# Design review: a 65-residue minibinder against a PD-(D/E)XK endonuclease-like protein

The target is a PD-(D/E)XK endonuclease-like domain-containing protein from unclassified Leptolyngbyaceae, and the sequence may be one domain of it.

Target sequence: MARIYTDPQTGRELPSVTTILDATMSGESRAKLGMHYANNANAFMQNAESQRRGNQVDAWAKAFLLGQDLPVVDHQFNPWKRQLQPLLEFITGSTRAIFCDRIVYDRTRGYAGTLDFVAAIEGQLTVFDIKTKTRIWQPAIADALLQVTAYKEAMETEGYVVGAIAVVVVTDRQQQVFRVDDPSELAALSQAWAMRLQQYGVGGDGDEFVDDDPTLSFSYE

Starting binder, the first baseline: MRIEDLDEDQVELIVAFLRAKELDEYARAVRRSYERKERVEVRFENGAVYLDGKYVFALRILEIR

A model of the two together, with the target as the first chain:
């Protein structure tokens, strides 16, 4: 889903992190996606169920972290809640510096997003993203790693010192938290996100052949 | 599984982490394998990455007690 944020300071509209990642998907991957939906009648139902699971489990997890009344979750998703709960208890037992669903902005590079939650783990602010899955498959977290990198860097433009990122993958049988706090790995992710930002600026092309508006010319890099 | 079974964004990230760990020979091998459909096996286990059975690096897993 394309999401646009309005910067409350300037009124400018900014694209979301997920909009940028979707728009910079390789042409090969885009073509494969089109063929997948053309060839698989069940893909829409499976995707809808996965989205519903993620929305309910995420809302439940955030309420747990904030000490709020827990929302009702469909009973079929209880196994995901059970697998996630030890992490949530660890976090609330470790720190009271927790915030959820924070909108972050990088006004210089021109994007925004809503992060899942931030918590201090071992004295380091860490940006977390929760992914509910049916299995843990490590390569599938590539976009999530870029997503939380973008959130971390946006927070840093506001003066936060963010020492780590984490992607929580939870299934009905297990959970794993992929944490990145090594400076060389964080730098590699930062570079990968910067390259997607550069592609988006080019891919957001002024393919309008129309006029000599110098503002459009300066909007490209 | 094989490197060619990954999508391009996944391969790019593996290559970036290999370069970050100063494993440039492996990074070049992964990119070549993907581009040329060469037979290189990749396995993932608890954050660790193996190429043709050899451990090359790992993402850290946060352990919950």
């Amino acid at each position: 889903m394309a999401r646009i944020y309005t910067d409350p300071q300037t009124g400018r509209e900014l694209p979301s992190v997920t909009t940028i990642l979707d728009a910079t998907m390789s042409g090969e991957s885009r073509a494969k996606l089109g063929m997948h939906y053309a060839n698989n009648a069940n893909a829409f139902m499976q995707n809808a169920e996965s989205q519903r699971r993620g929305n309910q489990v995420d809302a439940w997890a955030k309420a747990f972290l904030l000490g709020q009344d827990l929302p009702v979750v469909d009973h079929q998703f209880n196994p995901w809640k059970r697998q996630l709960q030890p992490l949530l208890e660890f976090i609330t037992g470790s720190t009271r510096a927790i915030f959820c669903d924070r909108i972050v902005y990088d006004r210089t590079r021109g994007y925004a997003g809503t992060l899942d939650f931030v918590a201090a783990i071992e004295g380091q602010l860490t940006v977390f993203d929760i992914k509910t899955k049916t299995r843990i498959w490590q390569p599938a977290i590539a976009d999530a790693l870029l997503q939380v990198t973008a959130y971390k860097e946006a927070m840093e433009t506001e003066g936060y010192v963010v020492g780590a990122i984490a992607v929580v993958v939870v299934t009905d049988r297990q959970q794993q938290v992929f944490r990145v706090d090594d400076p060389s790995e964080l730098a590699a992710l930062s570079q990968a996100w910067a390259m997607r930002l550069q592609q988006y600026g080019v891919g957001g092309d002024g393919d309008e052949f129309v006029d000599d508006d110098p503002t459009l010319s300066f909007s490209y890099e | 599984m094989r490197i060619e079974d990954l999508d391009e964004d996944q391969v790019e990230l593996i290559v970036a982490f290999l370069r970050a760990k100063e494993l440039d020979e492996y990074a070049r091998a992964v990119r070549r394998s993907y581009e040329r459909k060469e037979r290189v096996e990749v396995r993932f286990e608890n954050g660790a990455v193996y190429l043709d059975g050899k451990y090359v690096f790992a993402l850290r897993i946060l352990e919950i007690r």

All structures and effects described here were computed with a structural model; they are likely, but no experiment has verified them.

## D7T + K21R + L59V

This mutant changed a loop residue, a residue in helix 1 and a second loop residue. Its predicted affinity was far lower than the baseline's, so the starting design stayed in place. In the baseline, binder Lys21 packed against target Glu185 and formed a salt bridge with it, while binder Leu59 covered target Gln138 and Phe178. Binder Asp7 made only marginal contact with target Ser29. The mutant's interface was not modelled confidently, so its new contacts cannot be read. Arg21 kept the positive charge and Val59 was only slightly smaller than Leu, so the contacts do not explain so large a drop.

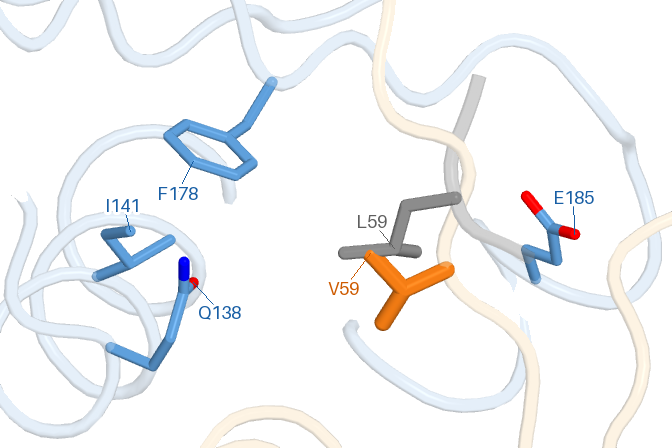
Close-up of L59V with target residues Gln138, Ile141, Phe178 and Glu185; the old side chain is gray, the new one orange and the target blue. Here and below, any dashes link polar atoms that lie close in one sampled model; the text follows the consensus of the predictions, so the two can differ.

## F44E + A58R

Here a residue in strand 1 and one in strand 3 were replaced, both by charged side chains. Predicted affinity was far lower, and neither substitution was kept. Binder Phe44 had packed on target Gln138 and Pro139, whereas binder Ala58 had only grazed target Glu185. The model gave no reliable placement for either new side chain. A likely reason is that Glu44 put a charge where an aromatic ring had rested against a proline, though the contribution of Arg58 was not separated.

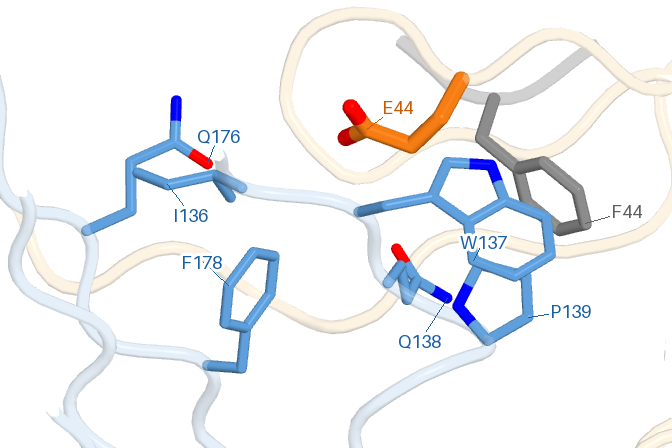
Close-up of F44E with target residues Ile136, Trp137, Gln138, Pro139, Gln176 and Phe178.

## E8Q + R60M

One substitution fell at the start of helix 1 and the other in the loop that runs along target Arg179 and Asp181. The result was a far lower predicted affinity, and the baseline was unchanged. This time the new contacts could be read. Binder Glu8 had sat near target Glu28, a residue of like charge; Gln8 removed that clash of charges and packed on target Ser26. Binder Arg60 had formed a salt bridge with target Asp181. Met60 kept the backbone-to-backbone hydrogen bond with target Arg179 and packed on both target residues, but it could not replace the salt bridge. Binder Leu59 also lost its contact with target Gln138. The missing charge pair is the likeliest reason for the drop.

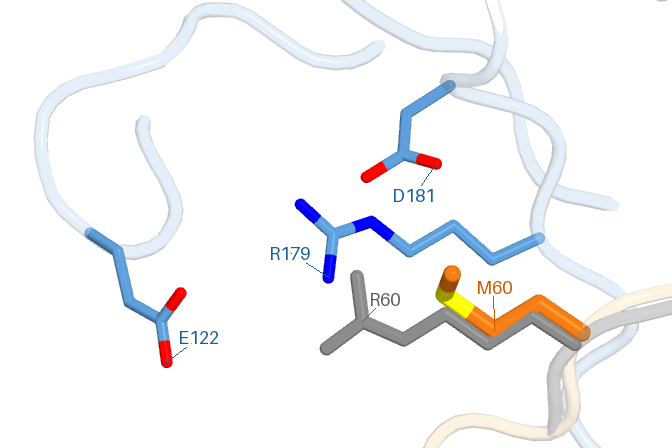
Close-up of R60M with target residues Glu122, Arg179 and Asp181.

## L13V + A20I

Both substitutions lay in helix 1, one trimming a side chain and the other enlarging one. Predicted affinity came out far lower, and the baseline held. Binder Leu13 had packed on target Ala142, and binder Ala20 on target Ser184. No trustworthy contacts were available for the mutant. The bulkier Ile20 may have been too large for its place beside Ser184, but the pair was tested together and Val13 could equally have contributed.

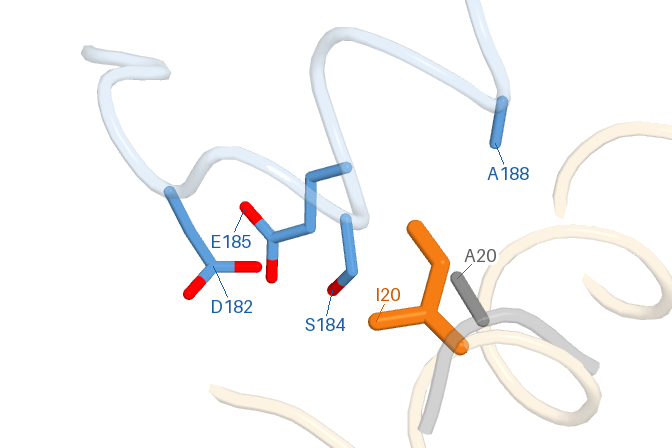
Close-up of A20I, laid onto the baseline's pose, with target residues Asp182, Ser184, Glu185 and Ala188.

## D9P + R60Y

This mutant altered helix 1 and returned to the loop at position 60. It was predicted to bind with far lower affinity, and nothing was carried forward. Binder Asp9 had been close to target Asp143, another negative charge, so its removal was not an obvious loss. Binder Arg60 had held its salt bridge with target Asp181 as well as the backbone pairing with target Arg179. The interface was modelled without confidence. Tyr60 carries no positive charge to answer Asp181, which may account for part of the drop; the share due to Pro9 is unknown.

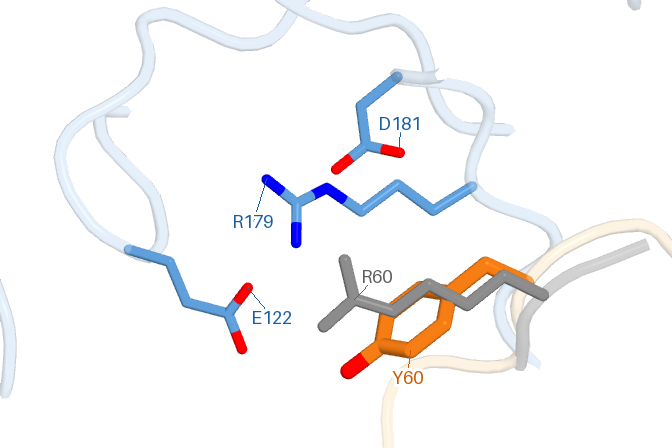
Close-up of R60Y with target residues Glu122, Arg179 and Asp181.

## Q10M + F44A + R60H

Three contact residues changed at once, in helix 1, strand 1 and the position 60 loop. Predicted affinity was far lower, leaving the starting design as the baseline. Binder Gln10 had packed on target Trp137 and Pro139, and its side chain had hydrogen-bonded to the backbone of Pro139. Binder Phe44 had covered target Gln138 and Pro139, and binder Arg60 had paired with target Asp181. None of the replacements could be placed dependably. Met10 cannot make the hydrogen bond of Gln10, and Ala44 offers much less surface than Phe, so several losses probably added up.

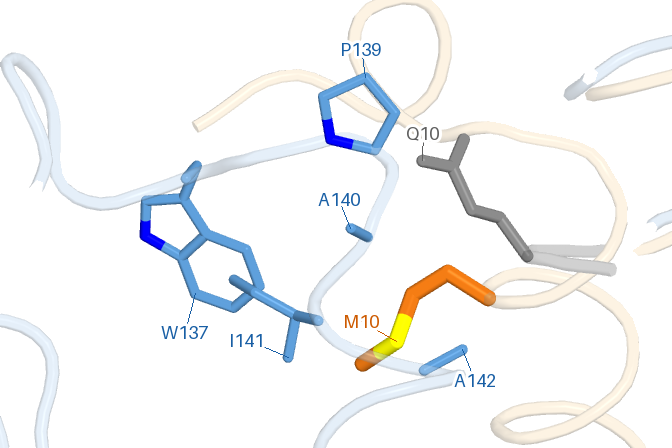
Close-up of Q10M with target residues Trp137, Pro139, Ala140, Ile141 and Ala142.

## D9I + L51I

One substitution exchanged a charged helix residue for a greasy one; the other was a conservative change in strand 2. Against the baseline, predicted affinity was far lower, and both were dropped. Binder Asp9 had sat near the like-charged target Asp143, and binder Leu51 had no steady contact with the target. The mutant's own contacts were too uncertain to read. Removing a like charge would not be expected to hurt, so the contacts leave this result unexplained.

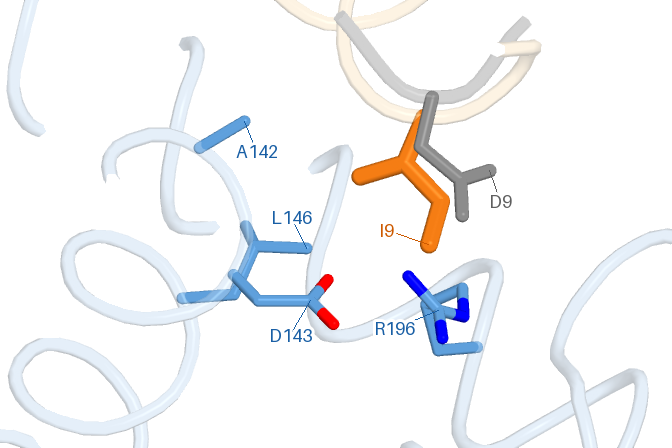
Close-up of D9I with target residues Ala142, Asp143, Leu146 and Arg196.

## L6F + D7N

Two neighbors in the loop before helix 1 were replaced. The mutant had far lower predicted affinity, and the baseline did not move. Binder Leu6 had packed on target Trp137 and Pro139, while binder Asp7 had touched target Ser29 only lightly. No confident interface was available for comparison. Phe6 is larger than Leu and may not have fitted the same space, but that is a tentative reading of a paired change.

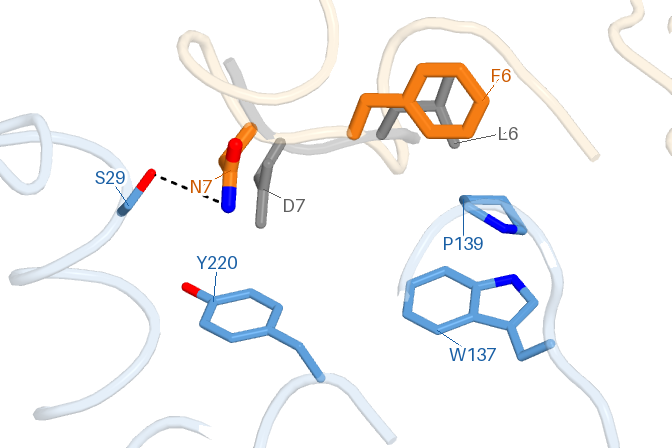
Close-up of L6F and D7N with target residues Ser29, Trp137, Pro139 and Tyr220.

## F44L + V49E

This pair changed strand 1 and strand 2. Its predicted affinity was far lower, and neither substitution was adopted. Binder Phe44 had packed on target Gln138 and Pro139; binder Val49 had lain at the fringe of Gln138. The new side chains had no reliable placement. Leu44 stayed hydrophobic but gave up the aromatic ring, which may have mattered, although the new charge at position 49 is a rival explanation.

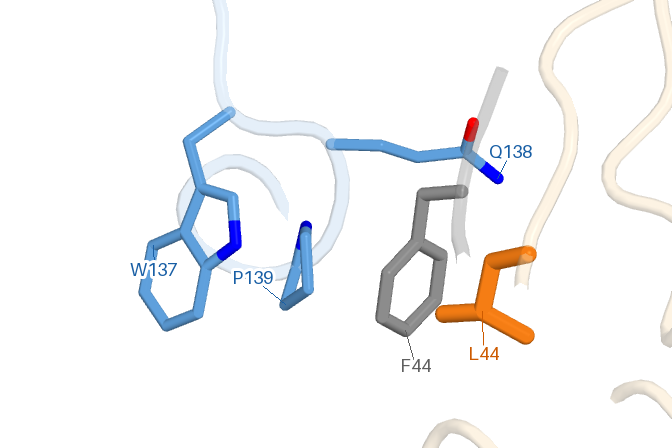
Close-up of F44L, laid onto the baseline's pose, with target residues Trp137, Gln138 and Pro139.

## F17Y + F44P

Both of these substitutions replaced a phenylalanine, one in helix 1 and one in strand 1. Predicted affinity was again far lower, and the baseline remained. Binder Phe17 had packed on target Glu185 and Leu189, and binder Phe44 on target Gln138 and Pro139. The model did not settle on contacts for the mutant. Tyr17 added a polar hydroxyl near Leu189, and Pro44 removed an aromatic ring; either could have contributed.

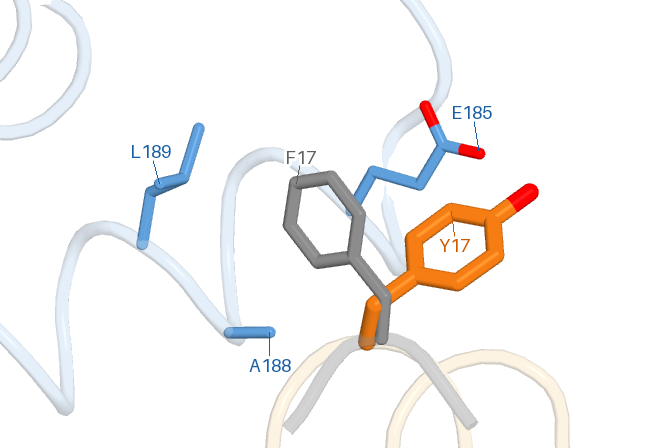
Close-up of F17Y, laid onto the baseline's pose, with target residues Glu185, Ala188 and Leu189.

## E12Q + L13V

Two adjacent residues of helix 1 changed together. Predicted affinity was higher, and both substitutions were carried into a new baseline. Binder Glu12 had made no steady contact, whereas the side chain of Gln12 hydrogen-bonded to the backbone of target Ala192 and to target Arg196, and packed on both. Val13 reached target Ala142, Leu146 and Leu189, where Leu13 had touched only Ala142.

Elsewhere, the backbones of binder Glu4 and Glu8 gained hydrogen bonds to target Lys32 and Ser29. Glu8 and Asp9 no longer crowded target Glu28 and Asp143, and Asp9 packed on target Leu146, but binder Leu6 lost target Pro139. The new contacts of the pair probably explain the gain, without showing which substitution mattered more. Val13 had also been present in L13V + A20I, so it was evidently not harmful in every setting.

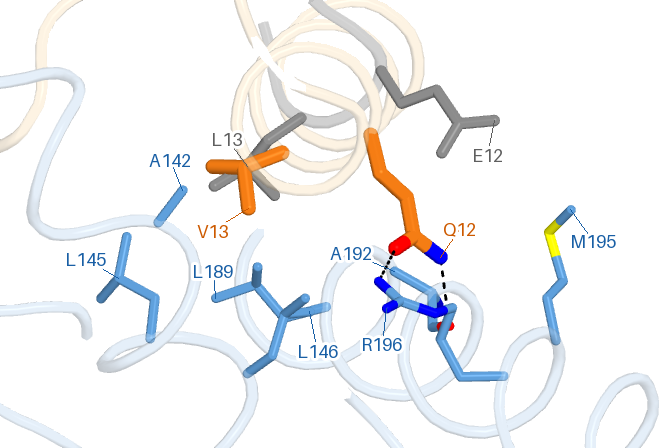
Close-up of L13V and E12Q with target residues Ala142, Leu145, Leu146, Leu189, Ala192, Met195 and Arg196.

## A20F + F44W

On the new baseline, a small helix residue and the strand 1 aromatic were both enlarged. Predicted affinity was far lower, so the E12Q + L13V design stayed on as the baseline. Binder Ala20 had packed on target Ser184 and Glu185, and binder Phe44 on target Gln138 and Pro139. The replacements could not be placed with confidence. Trp44 kept an aromatic character, so excess size at one or both positions is the more plausible reason.

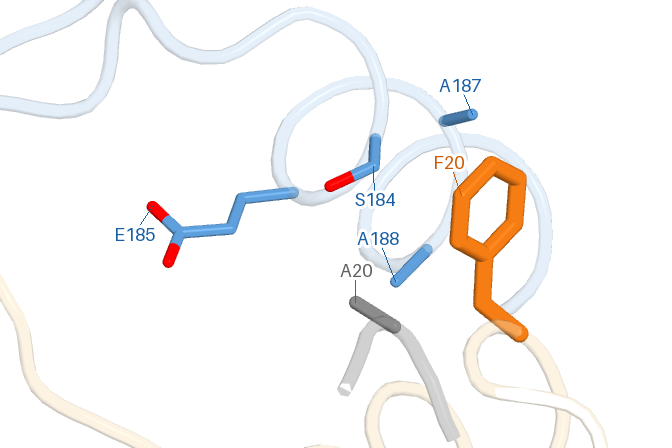
Close-up of A20F with target residues Ser184, Glu185, Ala187 and Ala188.

## A16Y + G47W

Two of the binder's smallest residues, one in helix 1 and one in a loop, gave way to large aromatics. The mutant's predicted affinity was far lower, and neither was retained. Binder Ala16 had packed on target Ala188, and the backbone of binder Gly47 had hydrogen-bonded to target Gln138. No dependable contacts emerged for Tyr16 or Trp47. Both additions were bulky, and crowding at either site could explain the drop.

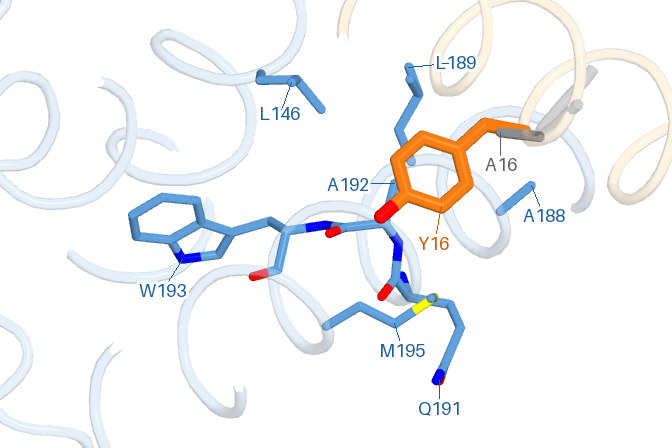
Close-up of A16Y, laid onto the baseline's pose, with target residues Leu146, Ala188, Leu189, Gln191, Ala192, Trp193 and Met195.

## L59I + I64V

These two loop substitutions exchanged one aliphatic side chain for another. Predicted affinity was higher, and both joined the baseline. Binder Leu59 had packed on target Gln138 and Phe178; Ile59 kept only Phe178. Binder Ile64 had packed on target Leu87 and Phe90, and the smaller Val64 touched these and Pro86 as well. The added contact with Pro86 may have outweighed the loss at Gln138, but the net change in contacts was small and the two effects were not separated.

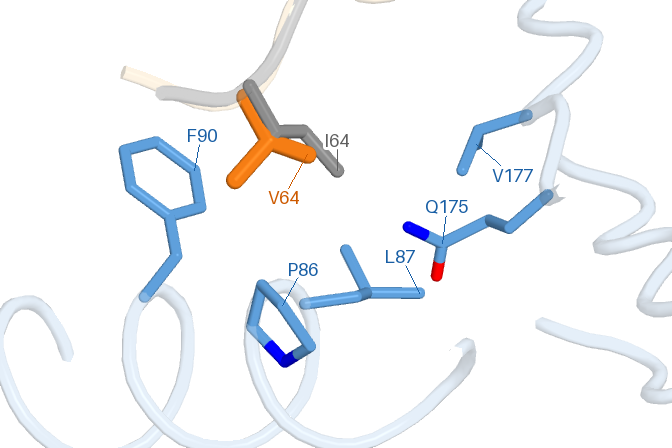
Close-up of I64V with target residues Pro86, Leu87, Phe90, Gln175 and Val177.

## E8D + D9I + I61Q

Two neighbors in helix 1 and one loop residue changed here. Predicted affinity was higher, and all three substitutions entered the baseline. Binder Glu8 had hydrogen-bonded through its side chain to target Ser26, including its backbone, and through its own backbone to target Ser29. Asp8 kept the bonds to the Ser26 backbone and to Ser29, packed on target Met25 and Ser26, and formed a salt bridge with target Arg196.

That salt bridge had previously belonged to binder Asp9. Ile9 instead packed on target Leu21, Ala142 and Asp143. Binder Ile61 had packed on target Gln176 and Phe178, and Gln61 kept Phe178. Elsewhere, binder Leu6 regained target Pro139, Asn46 hydrogen-bonded to target Gln176 and Leu62 packed on target Arg179, while Gln12 lost its packing on Arg196. Moving the charge to position 8 while position 9 turned hydrophobic probably helped, though the three changes were not tested apart.

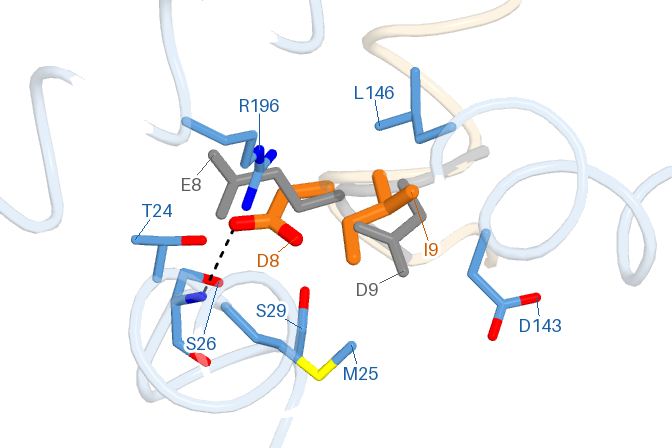
Close-up of E8D and D9I with target residues Thr24, Met25, Ser26, Ser29, Asp143, Leu146 and Arg196.

## I9V + A16E + E45A

This mutant touched helix 1 twice and strand 1 once. Predicted affinity was far lower, and the baseline kept Ile9, Ala16 and Glu45. Binder Ile9 had packed on target Leu21, Ala142 and Asp143, and binder Ala16 on target Ala188; binder Glu45 had barely met target Gln138. The mutant's contacts were not resolved confidently. Glu16 set a larger, charged side chain against Ala188, a plausible cause that was not tested alone.

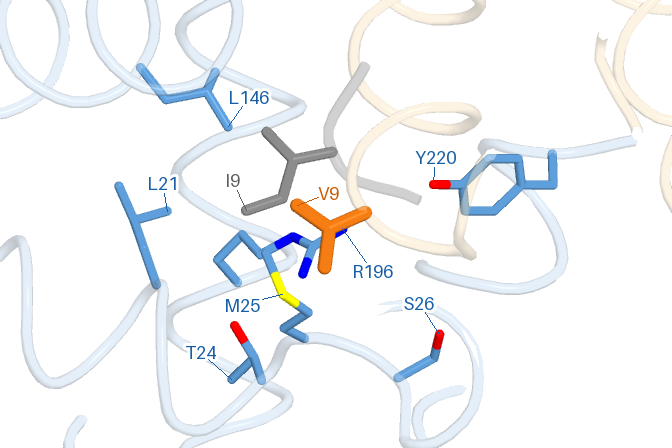
Close-up of I9V, laid onto the baseline's pose, with target residues Leu21, Thr24, Met25, Ser26, Leu146, Arg196 and Tyr220.

## I9F + G47Y + Q61Y

Three aromatic side chains were introduced, one in helix 1 and two in loops. Predicted affinity was far lower, and none was carried forward. The contacts were readable: Phe9 kept the target contacts of Ile9 and added Met25, Leu146 and Arg196. Tyr47 packed on target Ile136 and Phe178 but lost the backbone hydrogen bond to target Gln138, and Tyr61 exchanged target Phe178 for Gln176. Binder Phe17 also lost target Val180, and Asn46 lost its hydrogen bond to Gln176. Those losses may have outweighed the wider reach of Phe9.

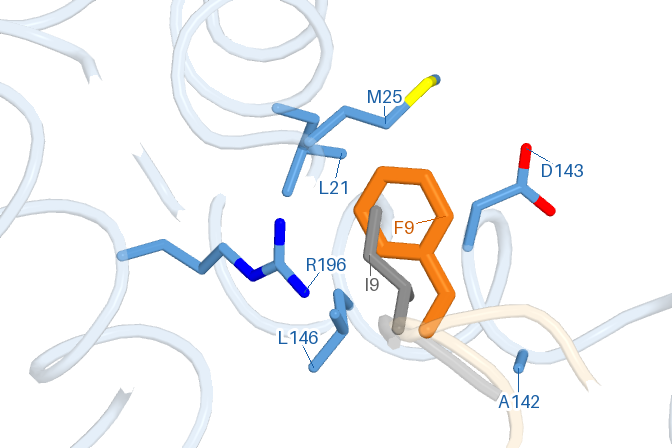
Close-up of I9F with target residues Leu21, Met25, Ala142, Asp143, Leu146 and Arg196.

## The overall best design

The best design was the baseline that included E8D + D9I + I61Q, together with the earlier E12Q + L13V and L59I + I64V. Its predicted affinity was far higher than that of the starting design.

Best binder: MRIEDLDDIQVQVIVAFLRAKELDEYARAVRRSYERKERVEVRFENGAVYLDGKYVFAIRQLEVR

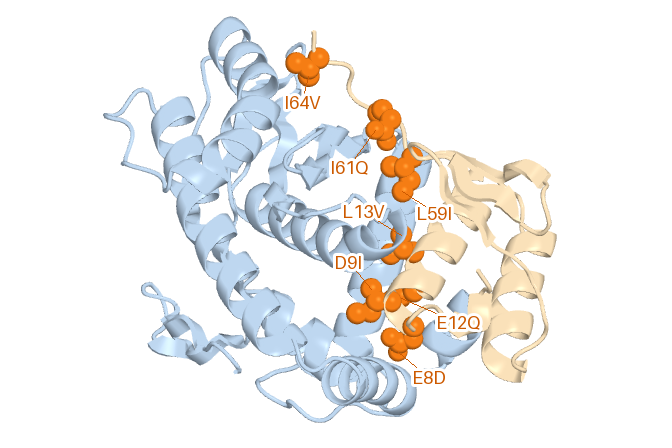
The whole final complex, with the target pale blue, the binder pale orange and the side chains that differ from the start shown as orange spheres.

## What this target wants from a binder

The predictions favored a helix 1 with a hydrophobic face and polar residues at chosen points. Ile9 and Val13 served the target surface around Leu21, Ala142, Leu146 and Leu189, and Phe17 packed beside Leu189. Ala16 and Ala20 sat close to Ala188, Ser184 and Glu185; every mutant that enlarged either one fell sharply, always with a partner change, so small residues are the safer choice.

Charge should answer charge. Arg60 faced target Asp181, and all three mutants that replaced it fell far, though each carried other changes. Lys21 paired with target Glu185, and Asp8 with target Arg196. Gln12 suited the stretch from Ala192 to Arg196 through hydrogen bonds.

In strand 1, Phe44 is best kept: Glu, Ala, Leu, Pro and Trp all appeared in mutants with far lower predicted affinity, though never alone. Gly47 is best left small, with its backbone free to bond to target Gln138. Along the last loop, Ile59, Leu62 and Val64 supplied aliphatic packing on target Phe178, Val177 and the Pro86 to Phe90 patch, while Gln61 was tolerated beside Phe178.

The predictions therefore advise against bulk at positions 16, 20 and 47, loss of the positive charge at 60, and any replacement of Phe44. Context still matters, since L13V and D9I each appeared in both a weaker and a stronger predicted mutant.